# Reading side-chain swaps in a minibinder for 3-dehydroquinate dehydratase

The starting design is a 69-residue minibinder modelled against 3-dehydroquinate dehydratase from Pseudomonadota. Its first strand pairs with a target strand, and its first helix rests against a target helix and the tail beyond it. All structures and binding effects here, however believable, are computed rather than measured.

Target sequence: MTQPKILCLNGPNLNMLGVREPELYGRSTLADVEAAVRAKAEPLGMEIDFRQSNFEGELVTWIQQAHGVIDGVIINPAAYTHTSIAIADALRILTVPIIELHFNNSYRHADRAFRHLSHVRPVATGVIFGFGAAGYIVAVEAMNNLLNPPFPK

Starting design: GGYDEDHFVIIRFYDGSINMEVKSKDKDLLYSFLGIAKFVYREPSKEENGFTKEDYKRVVKKTLELLKQ

Modelled complex:
Amino acid sequence: MTQPKILCLNGPNLNMLGVREPELYGRSTLADVEAAVRAKAEPLGMEIDFRQSNFEGELVTWIQQAHGVIDGVIINPAAYTHTSIAIADALRILTVPIIELHFNNSYRHADRAFRHLSHVRPVATGVIFGFGAAGYIVAVEAMNNLLNPPFPK
Amino acid sequence: GGYDEDHFVIIRFYDGSINMEVKSKDKDLLYSFLGIAKFVYREPSKEENGFTKEDYKRVVKKTLELLKQ
Repeated sequence: MTQPKILCLNGPNLNMLGVREPELYGRSTLADVEAAVRAKAEPLGMEIDFRQSNFEGELVTWIQQAHGVIDGVIINPAAYTHTSIAIADALRILTVPIIELHFNNSYRHADRAFRHLSHVRPVATGVIFGFGAAGYIVAVEAMNNLLNPPFPK
Repeated sequence: GGYDEDHFVIIRFYDGSINMEVKSKDKDLLYSFLGIAKFVYREPSKEENGFTKEDYKRVVKKTLELLKQ
């Protein structure tokens, strides 16, 4: 029996968190996010593999390599949400829970438009957005519930 | 059903309000969603109070209705 392994993937420009548009994305760095994710996951018994790339092909390859090895995926695809059929196709290979994650949300003005612009959404078990960096913590908790569904007593 | 029928969405809007929705016939996903809703209600960011008791009760009621299908 081994601990569940969760791949947490981060798309382009997320390495610039804390610098870029702090009013929109907050002041947390990606390193701060990774530390918080690991701190949340550790008591839940989940092992975290946390990665970032600006390169579509690298993200695709990492997803392919997750097949049969990783128990769940949390992915913030950033701009590739709207443009990458390749990432969506790679994710479709996996049979584990997939959570799509985004920092910000302008959903007040177009809450249905997001669904039409995401290649990842149709392959995701769930989507979380608008929480900023805290969204990663919600995603870790969501993943734990997906892997260990609470049974009513 | 395909993937479009077995998913959840959790959204925090600019005003701080939070909406949660689930669409599924999969009992395991529905039970998971109840656990996630409980977490969102109890733990994140009490400062905003964006997921109210009324919101939580509505989400639980709708999810329990789906469990009966």

Binder Phe8, Ile10 and Arg12 form backbone hydrogen bonds along target Thr125, Val127 and Phe129. On the binder's helix, Ser32 and Ile36 meet target Asn145, while Phe39 lies against target Lys40, Val138 and Glu141.

## Ile36 to Thr

What happens when threonine replaces this helix isoleucine?

Result: A large predicted loss. Ile36 sits against target Ala142 and Asn145, whereas the variant cannot be placed reliably. The smaller, more polar threonine probably fills that space poorly.

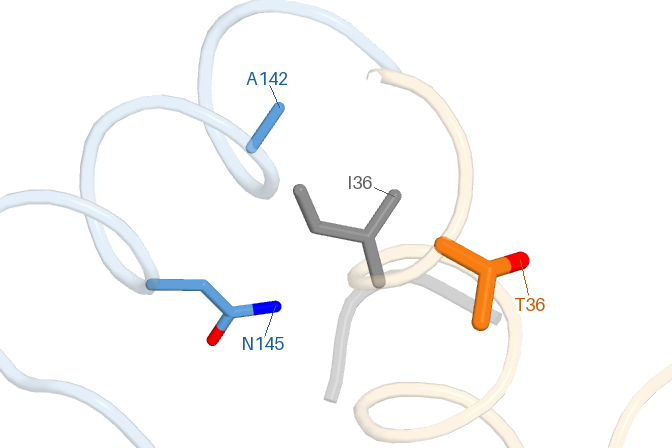
Ile36 to Thr beside target Ala142 and Asn145, with the old side chain gray, the new one orange and target residues blue. Only one of the repeated predictions is pictured each time, with dashes for its possible hydrogen bonds; some don't hold up in repeat predictions, and the text doesn't count them.

## Tyr14 to Thr and Ile18 to Leu

How do a smaller loop residue and a reshaped strand residue fare together?

Result: The pair is expected to hurt. Tyr14 rests on target Ser106, while threonine only grazes target Tyr107 and Arg108. Leucine keeps isoleucine's contact with target Phe131, so the loop swap is the likelier cause, though it is not isolated.

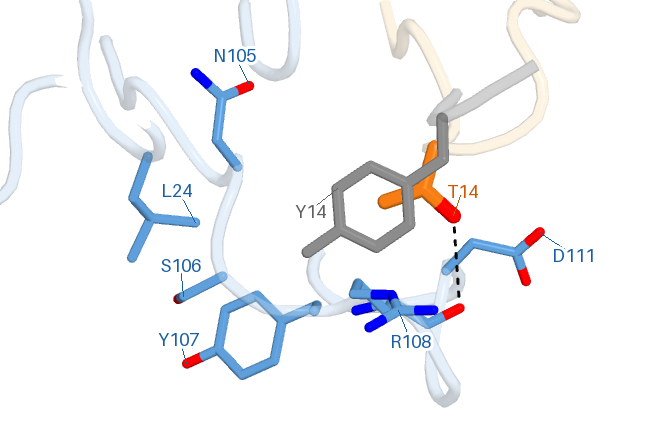
Tyr14 to Thr near target Ser106, Tyr107 and Arg108.

## Asp28 to Tyr and Tyr31 to Ser

What if the helix carries its tyrosine a turn earlier?

Result: The predicted loss is large. Asp28 and Tyr31 touch target Pro149 and Pro152, respectively, but the variant has no dependable placement. Rings often stack well on proline, yet either swap could be responsible.

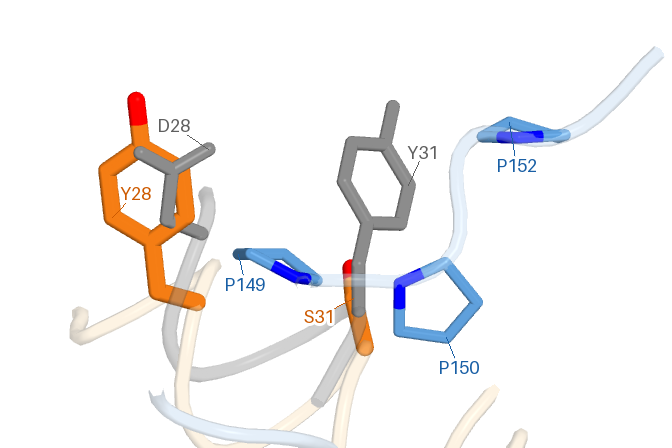
Asp28 to Tyr and Tyr31 to Ser, overlaid on the earlier pose near target Pro149, Pro150 and Pro152.

## Ile11 to Met and Tyr31 to Met

What does flexible methionine do in both strand and helix?

Result: Predicted binding holds about level. Met11 keeps target Phe129 and adds Asn105 and Tyr107; Met31 keeps target Pro152 and adds Phe151. Binder Tyr14 also reaches target Arg108. Extra contacts need not improve a design, and neither swap is kept.

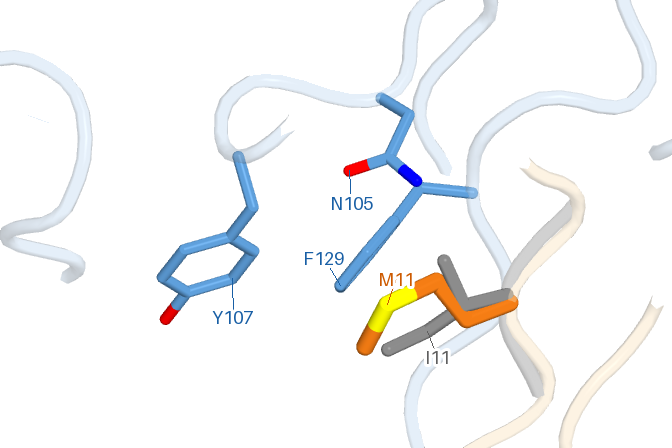
Ile11 to Met near target Asn105, Tyr107 and Phe129.

## Arg12 to Phe and Phe13 to Trp

How does the pairing strand respond to more aromatic bulk?

Result: A predicted loss. Phe12 preserves the backbone pairing with target Phe129 but lacks arginine's hydrogen bond to the backbone of target Gly130. Trp13 keeps target Tyr107 and adds Asn105. The missing bond may matter, but so may the added bulk.

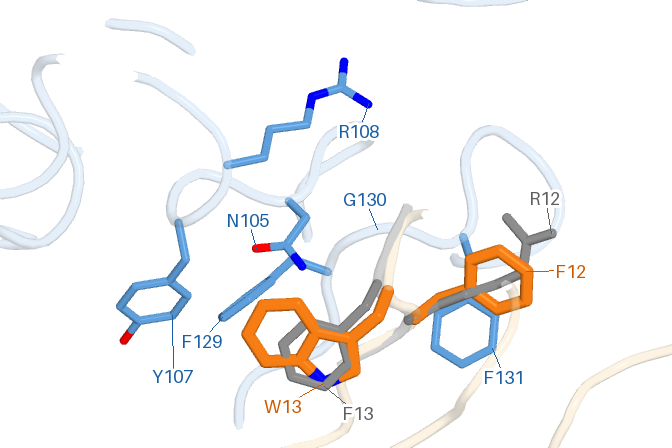
Arg12 to Phe and Phe13 to Trp near target Asn105, Tyr107, Phe129 and Gly130.

## Arg12 to Glu and Ser32 to Phe

What follows from reversing a strand charge and enlarging a helix residue?

Result: These swaps are expected to hurt badly, leaving no trustworthy pose. Arg12 and Ser32 hydrogen-bond to the target backbone at Gly130 and Asn145, respectively. Neither new side chain normally donates such a bond, and phenylalanine may crowd the target helix.

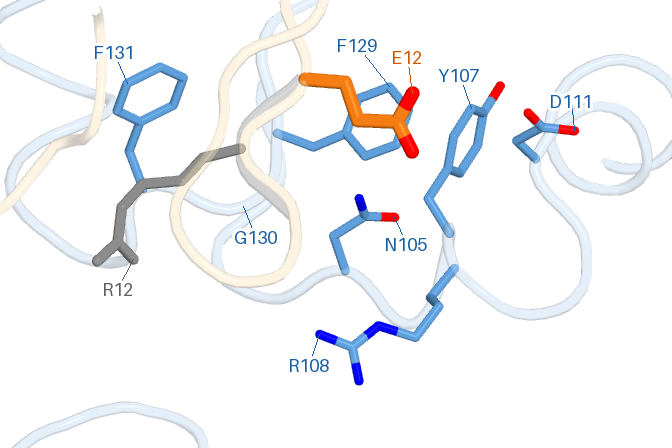
Arg12 to Glu, overlaid on the earlier pose near target Phe129, Gly130 and Phe131.

## Asp28 to Arg

What if this short, acidic helix residue becomes long and basic?

Result: A predicted gain. Arg28 keeps the contact with target Pro149 and extends to Phe151. No salt bridge appears, so a longer, flexible side chain may simply suit this nonpolar stretch. This becomes the best design so far.

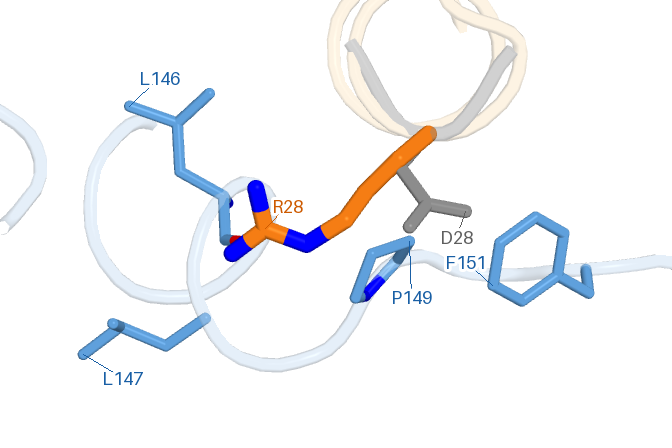
Asp28 to Arg near target Pro149 and Phe151.

## Asp15 to Asn

Does it matter if this loop aspartate loses its charge?

Result: It brings a large predicted loss. Asp15 has no lasting contact with the target, yet the variant's placement becomes uncertain. The contacts do not explain this; aspartate might support the binder's own loop.

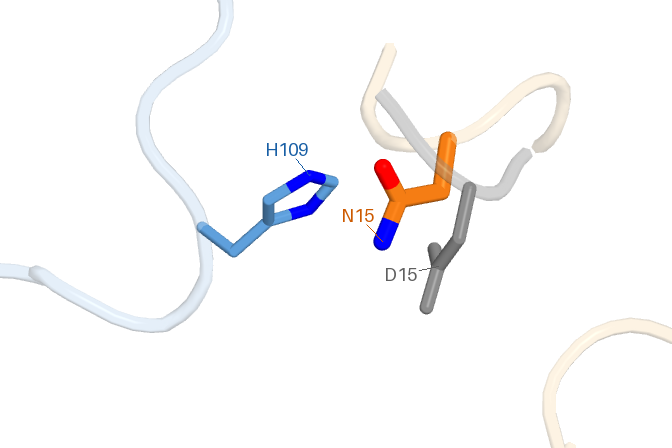
Asp15 to Asn, overlaid on the earlier pose near target His109.

## Ile36 to Val

How does a smaller but still nonpolar residue do here?

Result: Valine is expected to hurt greatly. It loses isoleucine's hold on target Ala142 and Asn145, and the binder shifts. Binder Phe8 leaves target Ile99, and binder Tyr31 leaves target Pro150. Together with the threonine variant, this suggests that isoleucine's size matters.

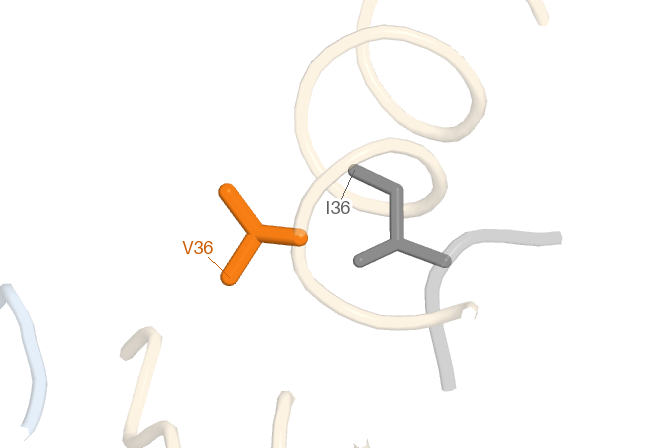
Ile36 to Val, with the old binder overlaid on the new pose and no target residue close enough to draw.

## Tyr3 to Phe and Arg28 to Glu

What comes of removing a loop hydroxyl while reversing a helix charge?

Result: A large loss is predicted. Tyr3 lies against target Arg115 and Arg121, and Arg28 against target Pro149 and Phe151. The variant has no reliable pose, and the swaps' effects cannot be separated.

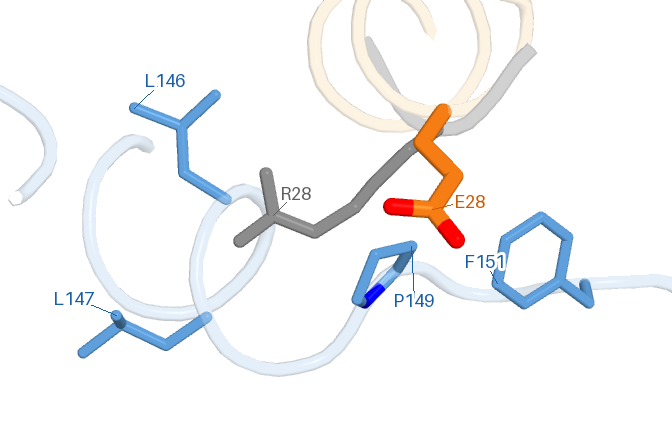
Arg28 to Glu, overlaid on the earlier pose near target Pro149 and Phe151.

## His7 to Ser

What does trading this strand histidine for little serine do?

Result: The swap is expected to hurt severely. Both residues only brush target Ala124 and Thr125. Elsewhere, binder Tyr31 loses target Pro150 and Pro152, binder Phe8 loses target Ile99, and binder Arg28 meets the like-charged target Lys153. These indirect changes may outweigh binder Phe39's new contact with target Ile137.

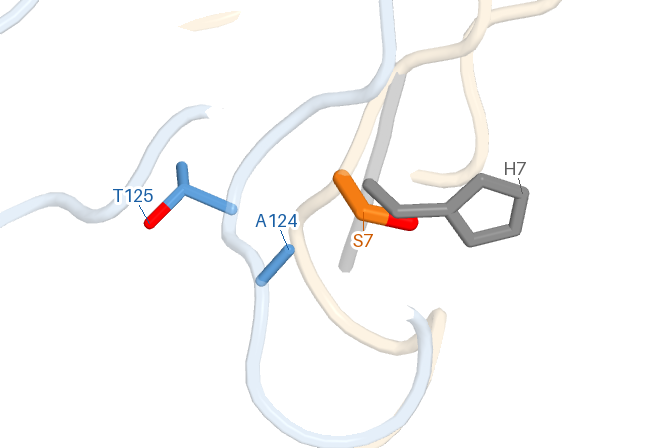
His7 to Ser near target Ala124 and Thr125.

## Tyr3 to Gln

What if glutamine replaces this loop's ring?

Result: Expected binding is essentially unchanged. Glutamine gives up tyrosine's contacts with target Arg115 and Arg121, suggesting that they contribute little. Tyr3 stays.

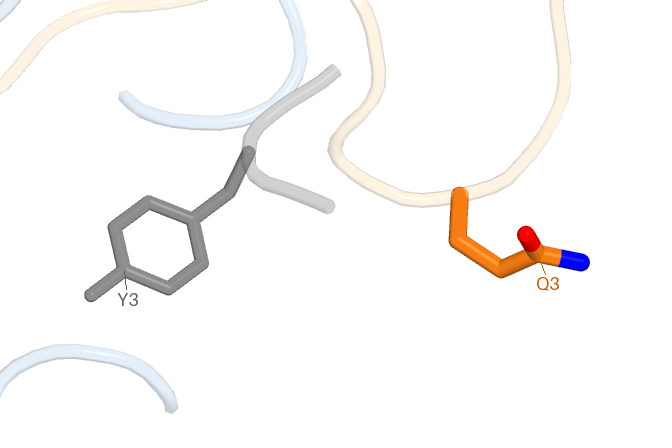
Tyr3 to Gln, with the old binder overlaid on the new pose and no target residue close enough to draw.

## Asp4 to Ala and Tyr14 to Glu

How does removing an acid from one loop and adding one to another play out?

Result: The pair is expected to help. Where Tyr14 only skims target Tyr107, Glu14 lies against target Arg108 and forms a salt bridge with it. Ala4 lightly touches target Arg121, Pro122 and Ala124, whereas Asp4 has no steady partner, and binder Tyr3 gains target Val127. Charge pairing is a plausible reason, though not isolated. Both swaps join the best design so far.

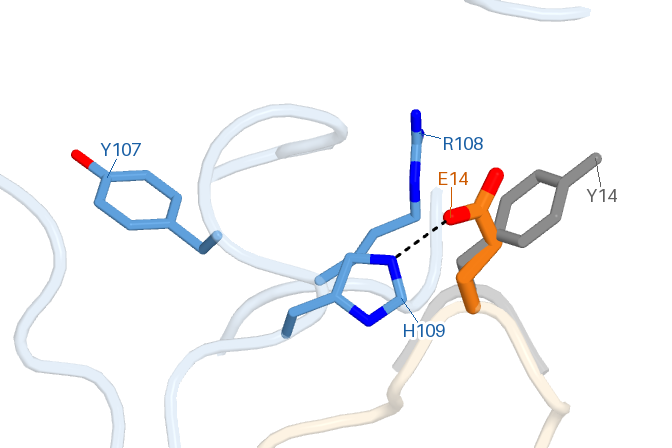
Tyr14 to Glu near target Tyr107, Arg108 and His109.

## Phe8 to Thr and Phe39 to Arg

What happens when these interface rings become polar side chains?

Result: A large predicted loss, with no credible placement. Phe8 covers target Thr125, Gly126 and Leu146, and Phe39 covers target Lys40, Val138 and Glu141. Losing nonpolar packing at either site could account for it.

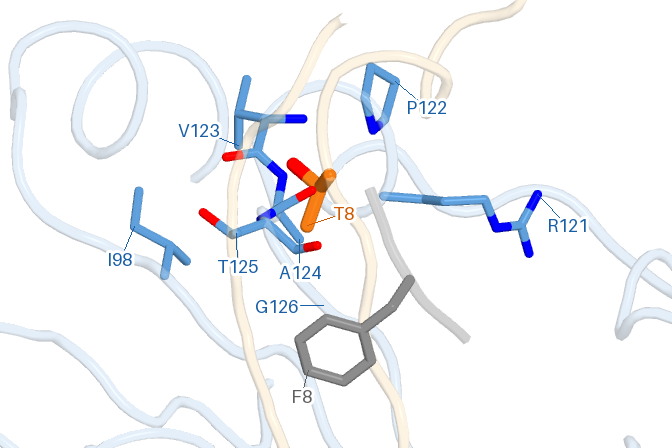
Phe8 to Thr, overlaid on the earlier pose near target Thr125 and Gly126.

## Asp6 to Thr and Leu29 to Thr

How does threonine fare at these fringe positions?

Result: The swaps are expected to hurt. Asp6 only grazes target Ala124 and Thr125, while Thr6 hydrogen-bonds to the target backbone at Arg121 and Ala124. Thr29 loses leucine's light touch on target Thr125 and Leu146, and binder Tyr3 moves from target Arg121 and Val127 to Val96, Pro97 and Thr125. These changes may cost more than the new bonds return.

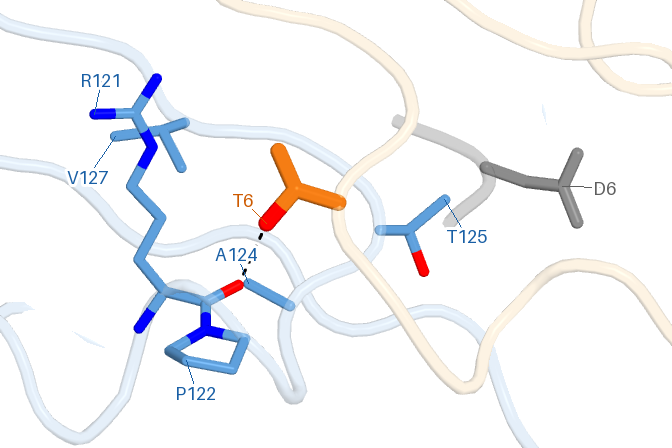
Asp6 to Thr near target Arg121 and Ala124, with the old binder overlaid on the new pose.

## Glu14 to Asp and Arg28 to Glu

What if the loop acid shortens while the helix arginine turns acidic?

Result: Little change is predicted. Asp14 retains the salt bridge to target Arg108, and Glu28 still lies on target Pro149 and Phe151. Positive charge at binder position 28 thus seems dispensable in this setting. Neither swap is carried forward.

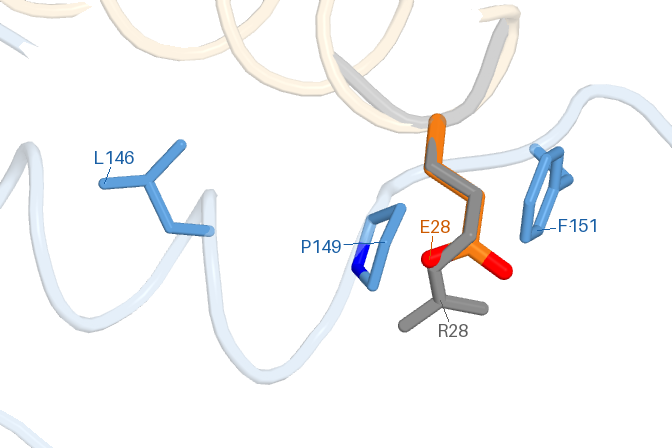
Arg28 to Glu near target Leu146, Pro149 and Phe151.

## Arg28 to Lys

Does the choice of basic side chain matter here?

Result: Predicted binding stays about the same. Lysine loses target Phe151 and only brushes Pro149, while binder Tyr31 loses target Pro150. The Phe151 contact alone is therefore unlikely to explain arginine's advantage over aspartate. Arg28 remains.

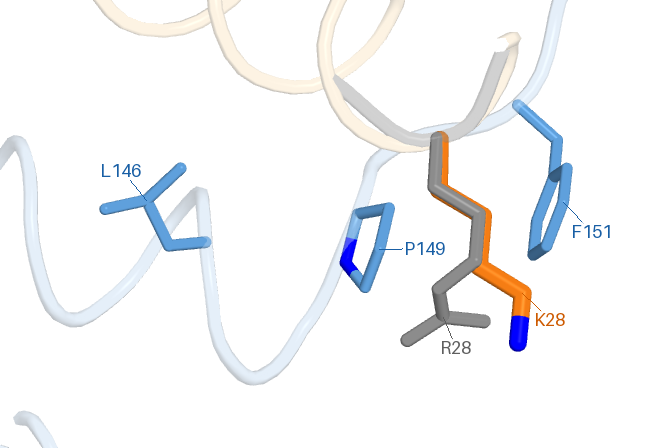
Arg28 to Lys near target Leu146, Pro149 and Phe151.

## Val9 to Phe

What does a ring do in place of this strand valine?

Result: No appreciable gain or loss is predicted. Valine touches target Val127 and Phe129, while phenylalanine keeps only Val127. The extra bulk seems tolerated without benefit, and Val9 stays.

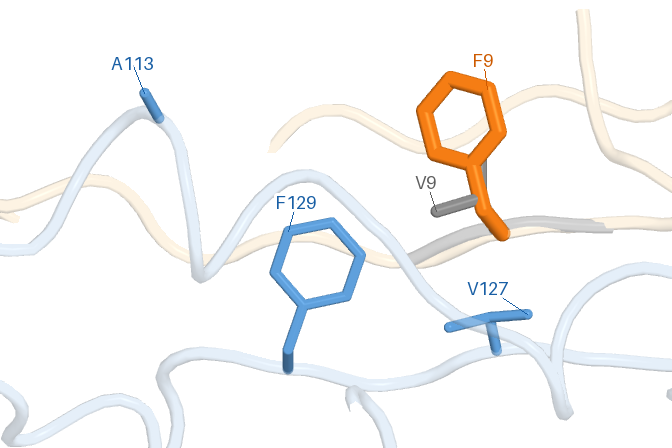
Val9 to Phe near target Ala113, Val127 and Phe129.

## The best design and what the target wants

The best design overall carries Asp4 to Ala, Tyr14 to Glu and Asp28 to Arg, a large predicted gain over the start.

Final design: GGYAEDHFVIIRFEDGSINMEVKSKDKRLLYSFLGIAKFVYREPSKEENGFTKEDYKRVVKKTLELLKQ

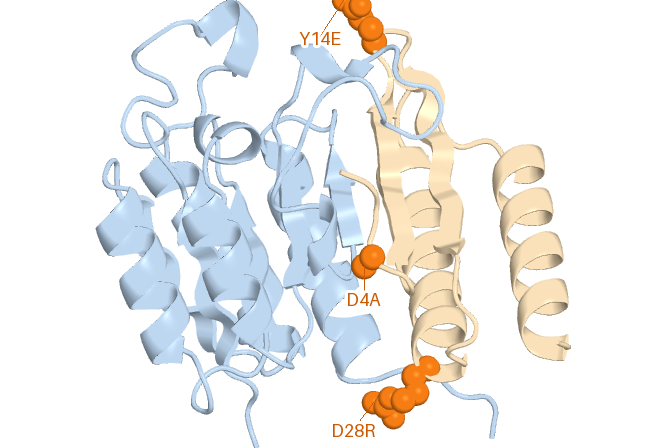
The final complex, with the target pale blue, the binder pale orange and side chains that differ from the start as orange spheres.

The predictions favor a binder strand whose positions 8, 10 and 12 pair with the backbone of target Thr125, Val127 and Phe129, with nonpolar side chains from Phe8 through Ile11. On the binder's helix, they favor small, hydrogen-bonding Ser32, full-sized Ile36 and aromatic Phe39, although of these only Ile36 is tested alone.

Around that core, they favor an acid at binder position 14 facing target Arg108, a long, flexible residue at 28 near target Pro149, and tyrosine or methionine at 31 against the target's tail. They argue against shrinking binder Ile36, making Phe8 and Phe39 polar together, or adding aromatic bulk at both 12 and 13. They also favor keeping binder His7 and Asp15, where swaps bring large predicted losses despite little direct contact with the target.